# Recognition of Naesvirus Gp64 by a nanobody

How can a binder grip a surface where so many side chains are small or plain hydrocarbon? The site considered here, on Gp64 from Naesvirus, is made of helices and short loops, and mixes alanine, valine and leucine with a glycine and several charged residues. Nonpolar surface calls for a match in shape, while exposed backbone and charges call for well-placed polar partners. The binder is a nanobody (VHH) of 117 residues. Every structure here is computed, and every verdict on binding is inferred from those structures without measurement.

Target sequence: MPQPTNTELAARYKKLPVDQFTITELTDALGVEVSAALLGTSKRAVYTVRNTNVLGIERHKLLIDAVRSKETECRERLLFMLQRRERREASRAAKAARADDKQ

Starting nanobody: QVQLVESGGGLVQAGGSLRLSCAASGISFSLLNMAWYRQDPGKQRALVARITTGGSTVYDDSVKGRFTISRDNAKNTVHLQMNSLKPEDTAVYYCNALDVRDIELYWGQGTQVTVSS

Structure prediction before any mutation:
Amino acid sequence: MPQPTNTELAARYKKLPVDQFTITELTDALGVEVSAALLGTSKRAVYTVRNTNVLGIERHKLLIDAVRSKETECRERLLFMLQRRERREASRAAKAARADDKQ
Amino acid sequence: QVQLVESGGGLVQAGGSLRLSCAASGISFSLLNMAWYRQDPGKQRALVARITTGGSTVYDDSVKGRFTISRDNAKNTVHLQMNSLKPEDTAVYYCNALDVRDIELYWGQGTQVTVSS
């Protein structure tokens, strides 16, 4: 199945309950630095758990509760991160398409 | 107002020791995950050590065995004991706190540590 676009993800995150966010979405919503500090770890460890999507129940709940405590701000940050990612991907695709035309 | 005030920085010869201190006020210290970060010119701040409200610690690999983070909850302070200092430890060191209730990060003003060869 193809991955949803950032626009589809943005529409999804207007209504998706916070307890259904992935580790990546929770940590994008909080920011990686805040997430590391909250979990009592390093940014490196946060990136690791984003990749594995594995976090113990208590730590997962800490992230969920933190996002809920600042939900409007966190949803705005997540949407900004999704939009930034979409712009980067569009720019790379346009550059790759121009390079292919020249060859 | 939340304040973090660092002290203990300075000039020291390689192989020497320094003890950094950070006093926190304006907030319940028991709610703070505390940390020390360093900043090199032109780089982002990097974690050196962290200590949670429960006392669990994490260290950057480059300082393990040489640096020790500790907290004194009675005095609302966090410390970084820096032993066996090397010239590459030269940086501005910042105290950092996360309030686990408000989910807010707070920073100190920074203290210069300079290690001469």

Residues are numbered sequentially along each chain, without an antibody numbering scheme. In the starting model, the nanobody's N33, in the CDR1 loop, hydrogen-bonds to the backbone of target A37 and L38. From CDR2, R50, T52 and V58 cover the region of target G40 and T41, while framework residues Y37 and L47 meet target E33 and S42. CDR3 lays L98, I103 and L105 against the helices, and its E104 forms a salt bridge with target K70. Each design is compared with the template, meaning the best sequence up to that point. Changes always refer to the nanobody.

Design 1. D102S+E104D increases predicted affinity. Both positions lie in CDR3, near target K70. Position 102 only grazes that lysine, whether as aspartate or serine, and the shorter acid at 104 preserves the salt bridge. Elsewhere, the nanobody's L105 loses contact with target E33. The contacts offer no clear reason for the gain, and this comparison alone cannot divide the credit. Both changes enter the template.

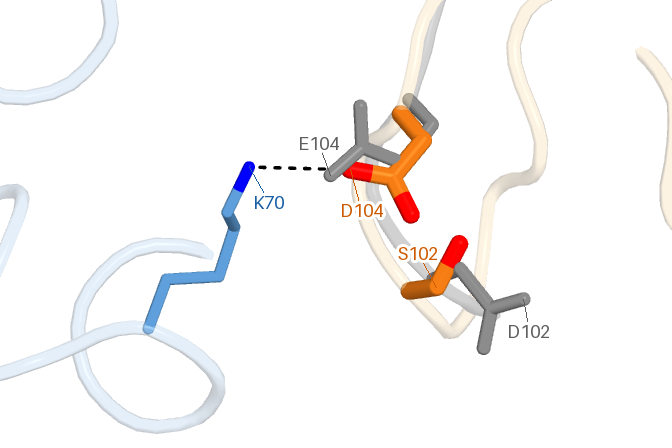
D102S and E104D near target K70, with old side chains in gray, new ones in orange and target residues in blue. In every panel, a dashed line is a polar contact in that particular model; the text goes by what most predictions agree on, which may be fewer bonds.

Design 2. With S102L, the modelled interaction gets much weaker. Leucine brushes target K70 as lightly as serine does, so the larger, nonpolar side chain finds no new surface to cover. An effect on the shape of CDR3 is conceivable, but the contacts leave the loss unexplained. The template keeps S102.

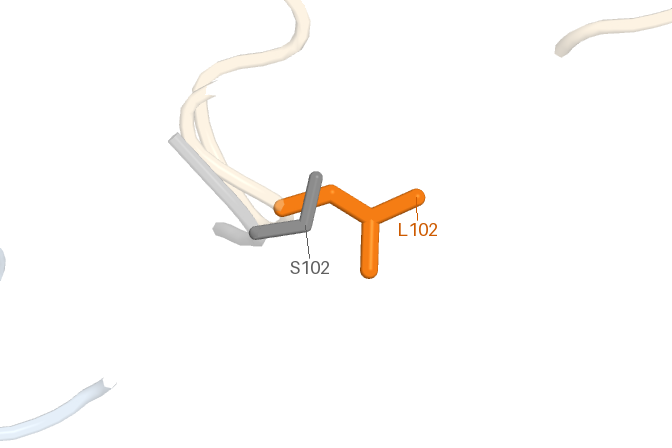
S102L in close-up, with no target residue near enough to be drawn.

Design 3. N33L is expected to be a far weaker binder. The CDR1 asparagine hydrogen-bonds to the backbone of target A37 and L38, whereas the leucine variant cannot be placed on the target with confidence. Leucine is similar in size but has no polar group on its side chain, which suggests that the amide is needed to satisfy the target's backbone. The change is dropped.

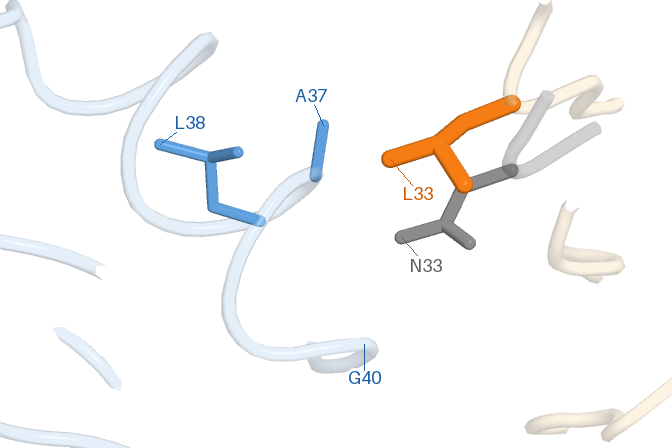
N33L beside target A37, L38 and G40.

Design 4. S102D, which restores the original aspartate, sharply decreases predicted affinity. Where serine only grazes target K70, D102 makes a backbone hydrogen bond to it, but the nanobody's I103 loses its own such bond. The loop seems to meet the lysine in a less favorable way. Because this sequence differs from the start only by E104D, it also shows that the gain in design 1 depends on the serine, which stays.

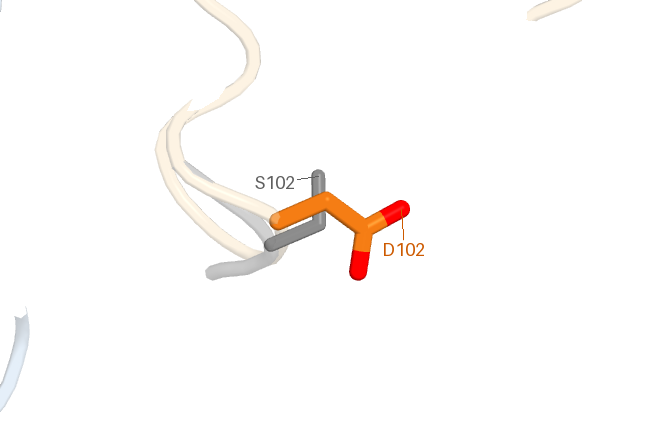
S102D in close-up, where no target residue lies within drawing range.

Design 5. The modelled interaction gets stronger with L105M. This CDR3 position rests against target V34 both before and after, while the nanobody's V100 loosens its contact with target L38. Methionine is unbranched and more flexible than leucine, and may adapt better to the helix surface, although no new contact confirms this. M105 joins the template.

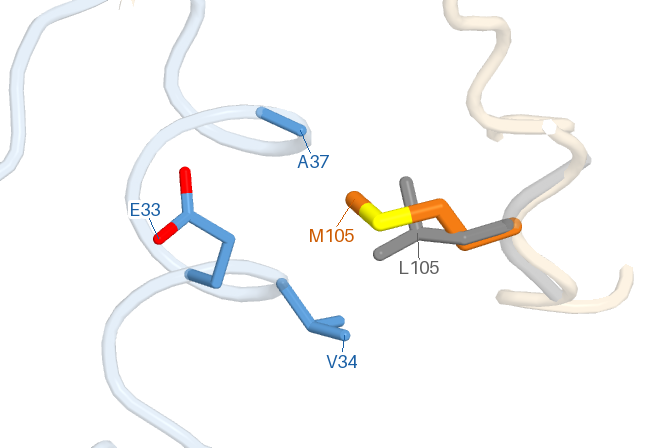
L105M alongside target E33, V34 and A37.

Design 6. S28T+S102L leaves predicted affinity about the same. Position 28, in CDR1, has no lasting contact with the target as either residue, and position 102 still only skims target K70. The nanobody's V100 regains its contact with target L38. The leucine that is so costly in design 2 is thus tolerated alongside T28 and M105, so its effect evidently depends on the surrounding sequence. Neither change is kept.

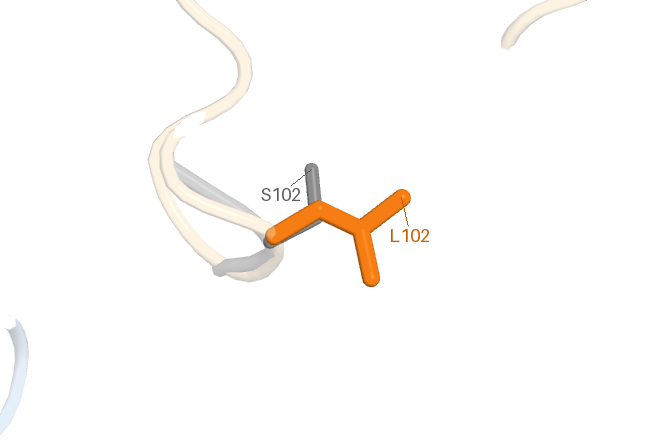
S102L, one of this design's changes, with no target residue close enough to appear.

Design 7. For T52E+L98V, predicted affinity decreases steeply. In the template, T52 of CDR2 lies against target G40, and L98 of CDR3 covers target A37 and L38. The variant has no reliable bound arrangement. Glutamate may put an unpartnered charge against the glycine, and valine may fall short of the helix, so either change could be responsible. The template stands.

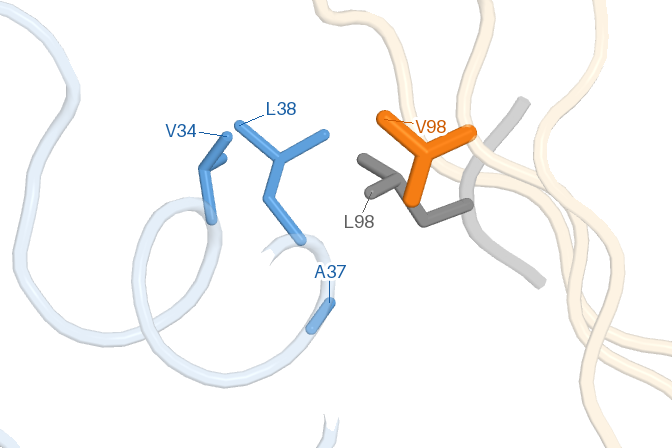
L98V facing target V34, A37 and L38.

Design 8. N33Y makes the modelled interaction much weaker. The asparagine's hydrogen bonding to the backbone of target A37 and L38 gives way to a complex whose geometry is uncertain. Tyrosine can donate a hydrogen bond, but its hydroxyl sits at the far end of a bulky ring. Taken with design 3, this suggests that the position needs a polar group at short reach. N33 is retained.

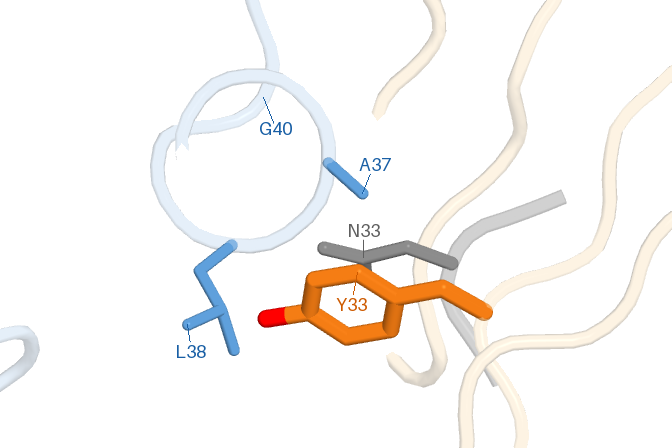
N33Y next to target A37, L38 and G40.

Design 9. N33V+R101Y+I103V is expected to be a weaker binder. V33 touches target A37 but lacks the asparagine's hydrogen bonds. In CDR3, position 101 stays at the fringe of target S69. V103 keeps the contacts with target A66 and K70, including the backbone hydrogen bond, but no longer reaches target L38 as I103 does in this template. Lost polar bonding and lost nonpolar cover are both plausible causes. The complex remains defined, perhaps because valine crowds position 33 less than leucine or tyrosine. None of the changes is adopted.

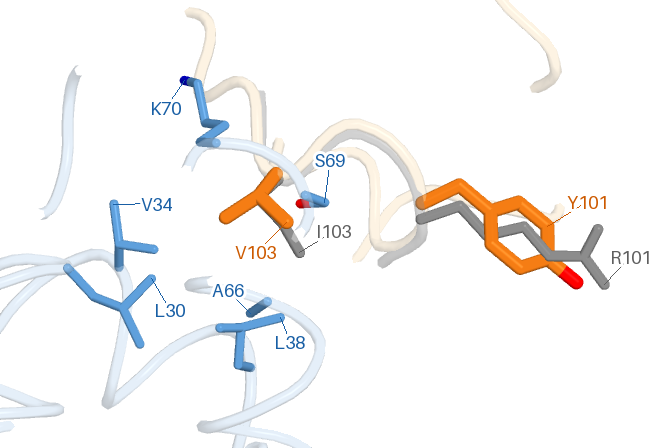
I103V and R101Y with target L30, V34, L38, A66, S69 and K70.

Design 10. A large decrease in predicted affinity follows L98H. Leucine offers a hydrocarbon surface to target A37 and L38, whereas with histidine the model settles on no trustworthy complex. A flat, polar ring probably fits this patch poorly, and the nonpolar side chains there cannot replace the water its nitrogens would give up. L98 remains.

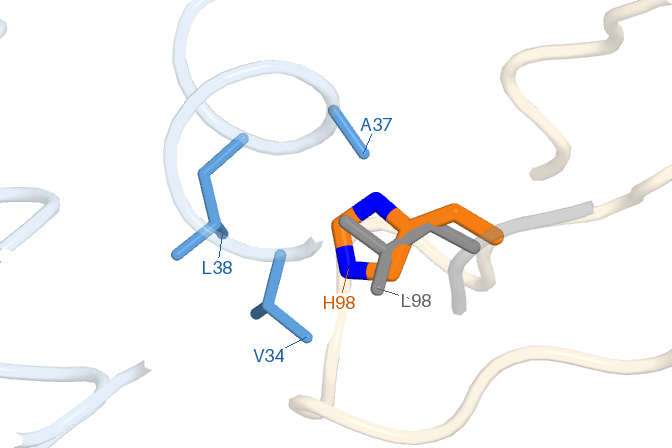
L98H opposite target V34, A37 and L38.

Design 11. With V58N+R101I+M105E, the nanobody is expected to be a much weaker binder. The template's V58 rests on target T41, R101 grazes target S69, and M105 lies against target V34. After the changes, the nanobody's placement is in doubt. Two nonpolar contact residues have become polar, and E105 would bring a negative charge near target E33, but the individual effects cannot be separated. The template is unchanged.

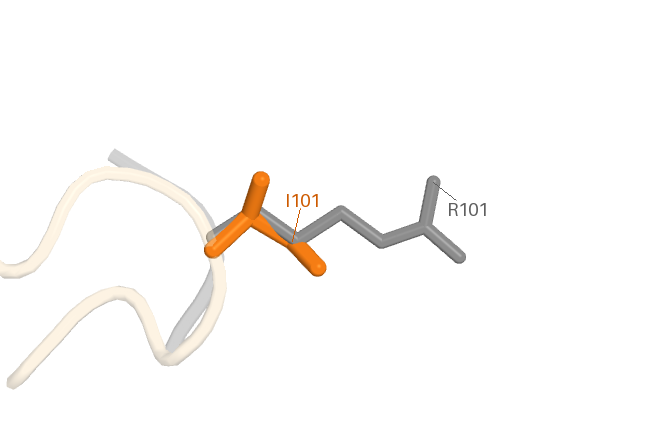
R101I, with the variant laid onto the earlier design's pose and no target residue near enough to be drawn.

Design 12. V100E greatly decreases predicted affinity. The CDR3 valine makes only marginal contact with target L38, yet the glutamate variant yields no dependable complex. This position faces target L38 and L62, where a carboxylate would probably lose water without finding a partner. Even a residue that contributes little contact can be constrained by its surroundings. The change is discarded.

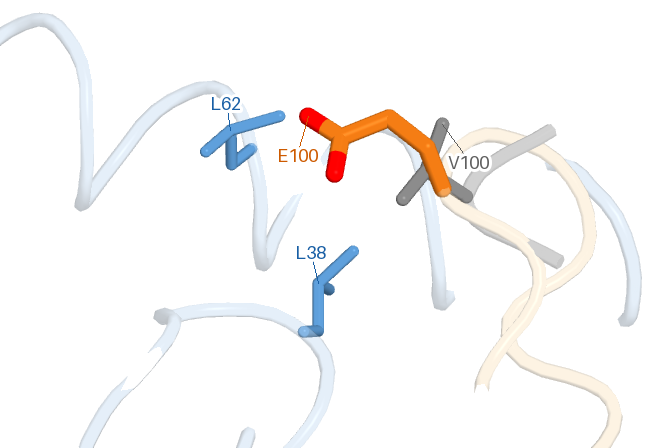
V100E near target L38 and L62, with the variant laid onto the earlier design's pose.

Design 13. The modelled interaction gets far weaker with L98W. Leucine's fit against target A37 and L38 is again replaced by an ill-defined complex. Tryptophan is largely hydrophobic, so that property alone appears insufficient, and its rigid double ring is probably too large for the space. The template keeps its leucine.

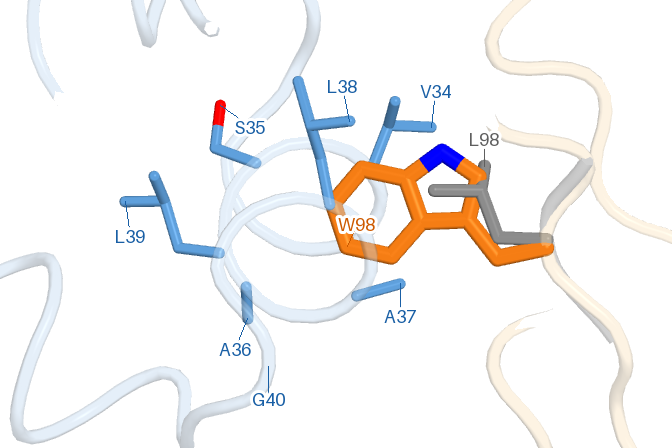
L98W by target V34 through G40, with the variant laid onto the earlier design's pose.

Design 14. S56R+V100M+D104E is expected to be a stronger binder. In CDR2, S56 has no consistent partner, whereas R56 hydrogen-bonds to the backbone of target L39 and G40, despite lying near the like charge of target R59. M100 turns a marginal touch into packing against target L38 and L62, while the nanobody's I103 gives up its contact with L38. E104, the original residue, maintains the salt bridge to target K70. The added backbone bonding and nonpolar cover are both likely contributors, though neither is tested alone. All three changes enter the template.

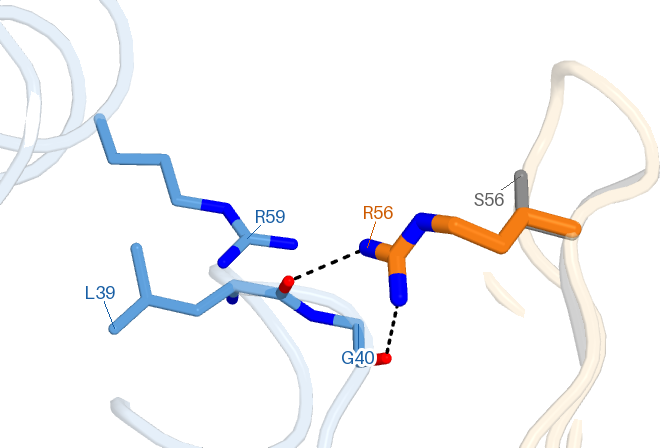
S56R with target L39, G40 and R59.

Design 15. On making I103M, predicted affinity decreases markedly. Isoleucine contacts target A66 and K70 and makes a backbone hydrogen bond to the lysine. Methionine keeps A66 and reaches target L38, but loses the hold on K70, and the nanobody's M100 parts from target L62. Isoleucine and the valine of design 9 both branch at the beta carbon and both preserve the hydrogen bond, so branching may help set the loop's shape. I103 stays.

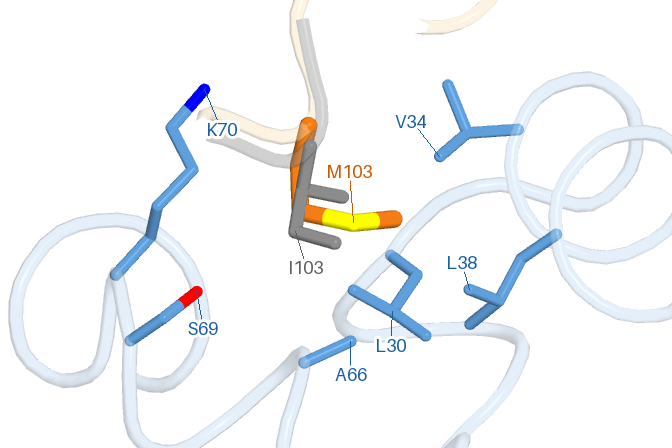
I103M among target L30, V34, L38, A66, S69 and K70.

Design 16. R50G+R56P leaves the modelled interaction much weaker. In the template, R50 lies across target A37 and G40 and hydrogen-bonds to the backbone of target T41, while R56 bonds to the backbone of target L39 and G40. Neither glycine nor proline keeps a stable contact. In the framework, Y37 loses target E33 and D61 loses a salt bridge to target R44, and a new hydrogen bond from the nanobody's Q44 to target K43 does not make up for the losses. These distant effects suggest that the whole nanobody shifts. Both arginines are retained.

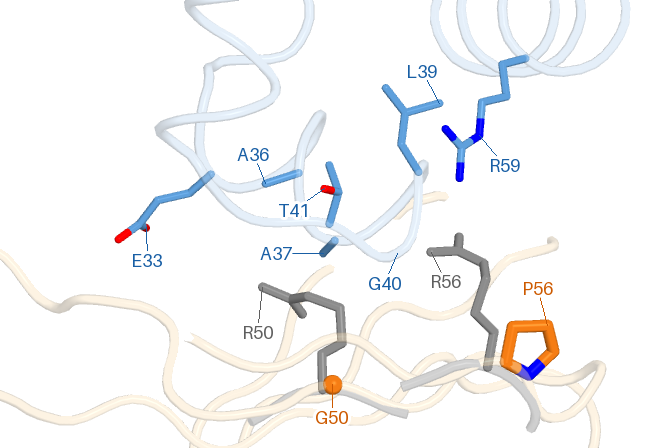
R50G and R56P with target E33, A36, A37, L39, G40, T41 and R59.

Design 17. T52R+R56L+L98A is expected to be a far weaker binder. It alters the residue against target G40, the arginine bonded to the backbone of target L39 and G40, and the leucine covering target A37 and L38. No convincing complex results. Crowding at 52, lost hydrogen bonding at 56 and a cavity at 98 are all possible, and cannot be told apart here. The changes are not kept.

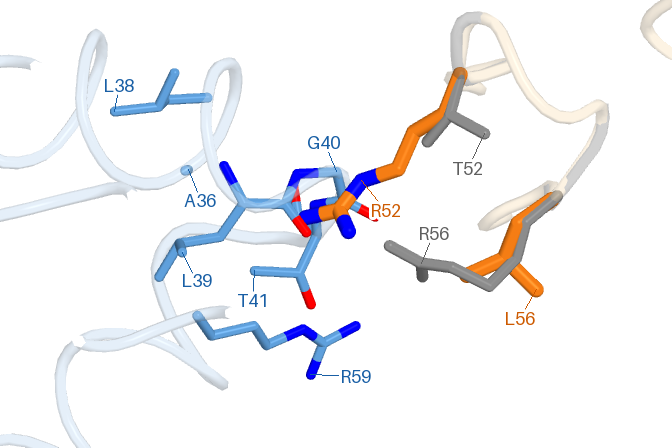
T52R and R56L near target A36, L38 through T41, and R59, with the variant laid onto the earlier design's pose.

The best sequence overall is design 14, which differs from the start by S56R+V100M+D102S+L105M. Its predicted affinity is far higher than that of the starting nanobody, and its interface is modelled with confidence.

Final nanobody: QVQLVESGGGLVQAGGSLRLSCAASGISFSLLNMAWYRQDPGKQRALVARITTGGRTVYDDSVKGRFTISRDNAKNTVHLQMNSLKPEDTAVYYCNALDMRSIEMYWGQGTQVTVSS

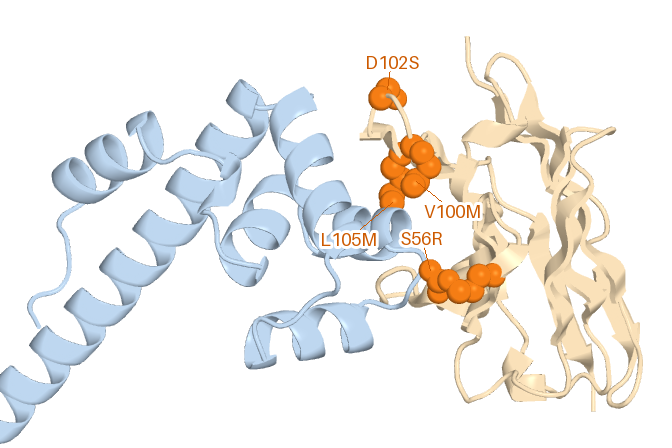
The whole final complex, with the target in pale blue, the nanobody in pale orange and the side chains that differ from the start as orange spheres.

On the helices of Gp64, the predictions favor aliphatic side chains of well-matched shape. The nanobody supplies L98 against target A37 and L38, M100 against L38 and L62, I103 against A66 and K70, and M105 against E33 and V34. For the target's exposed backbone, they favor hydrogen-bonding groups of suitable reach: the nanobody's N33 for target A37, R50 for T41, and R56 for L39 and G40. Its compact T52 and V58 cover target G40 and T41, and its L47 meets target S42. Among the target's charged residues, E33 pairs with the nanobody's Y37, R44 with D61, and K70 with an acid at 104, beside a loop that fares well with serine at 102.

The predictions disfavor replacing the nanobody's N33 with a nonpolar or bulky residue, putting a ring at 98 or an acid at 100, exchanging I103 for methionine, and removing the arginines at 50 and 56 together. Shrinking L98, charging position 52 and making 58 or 105 polar also look unfavorable, though these changes appear only in combinations.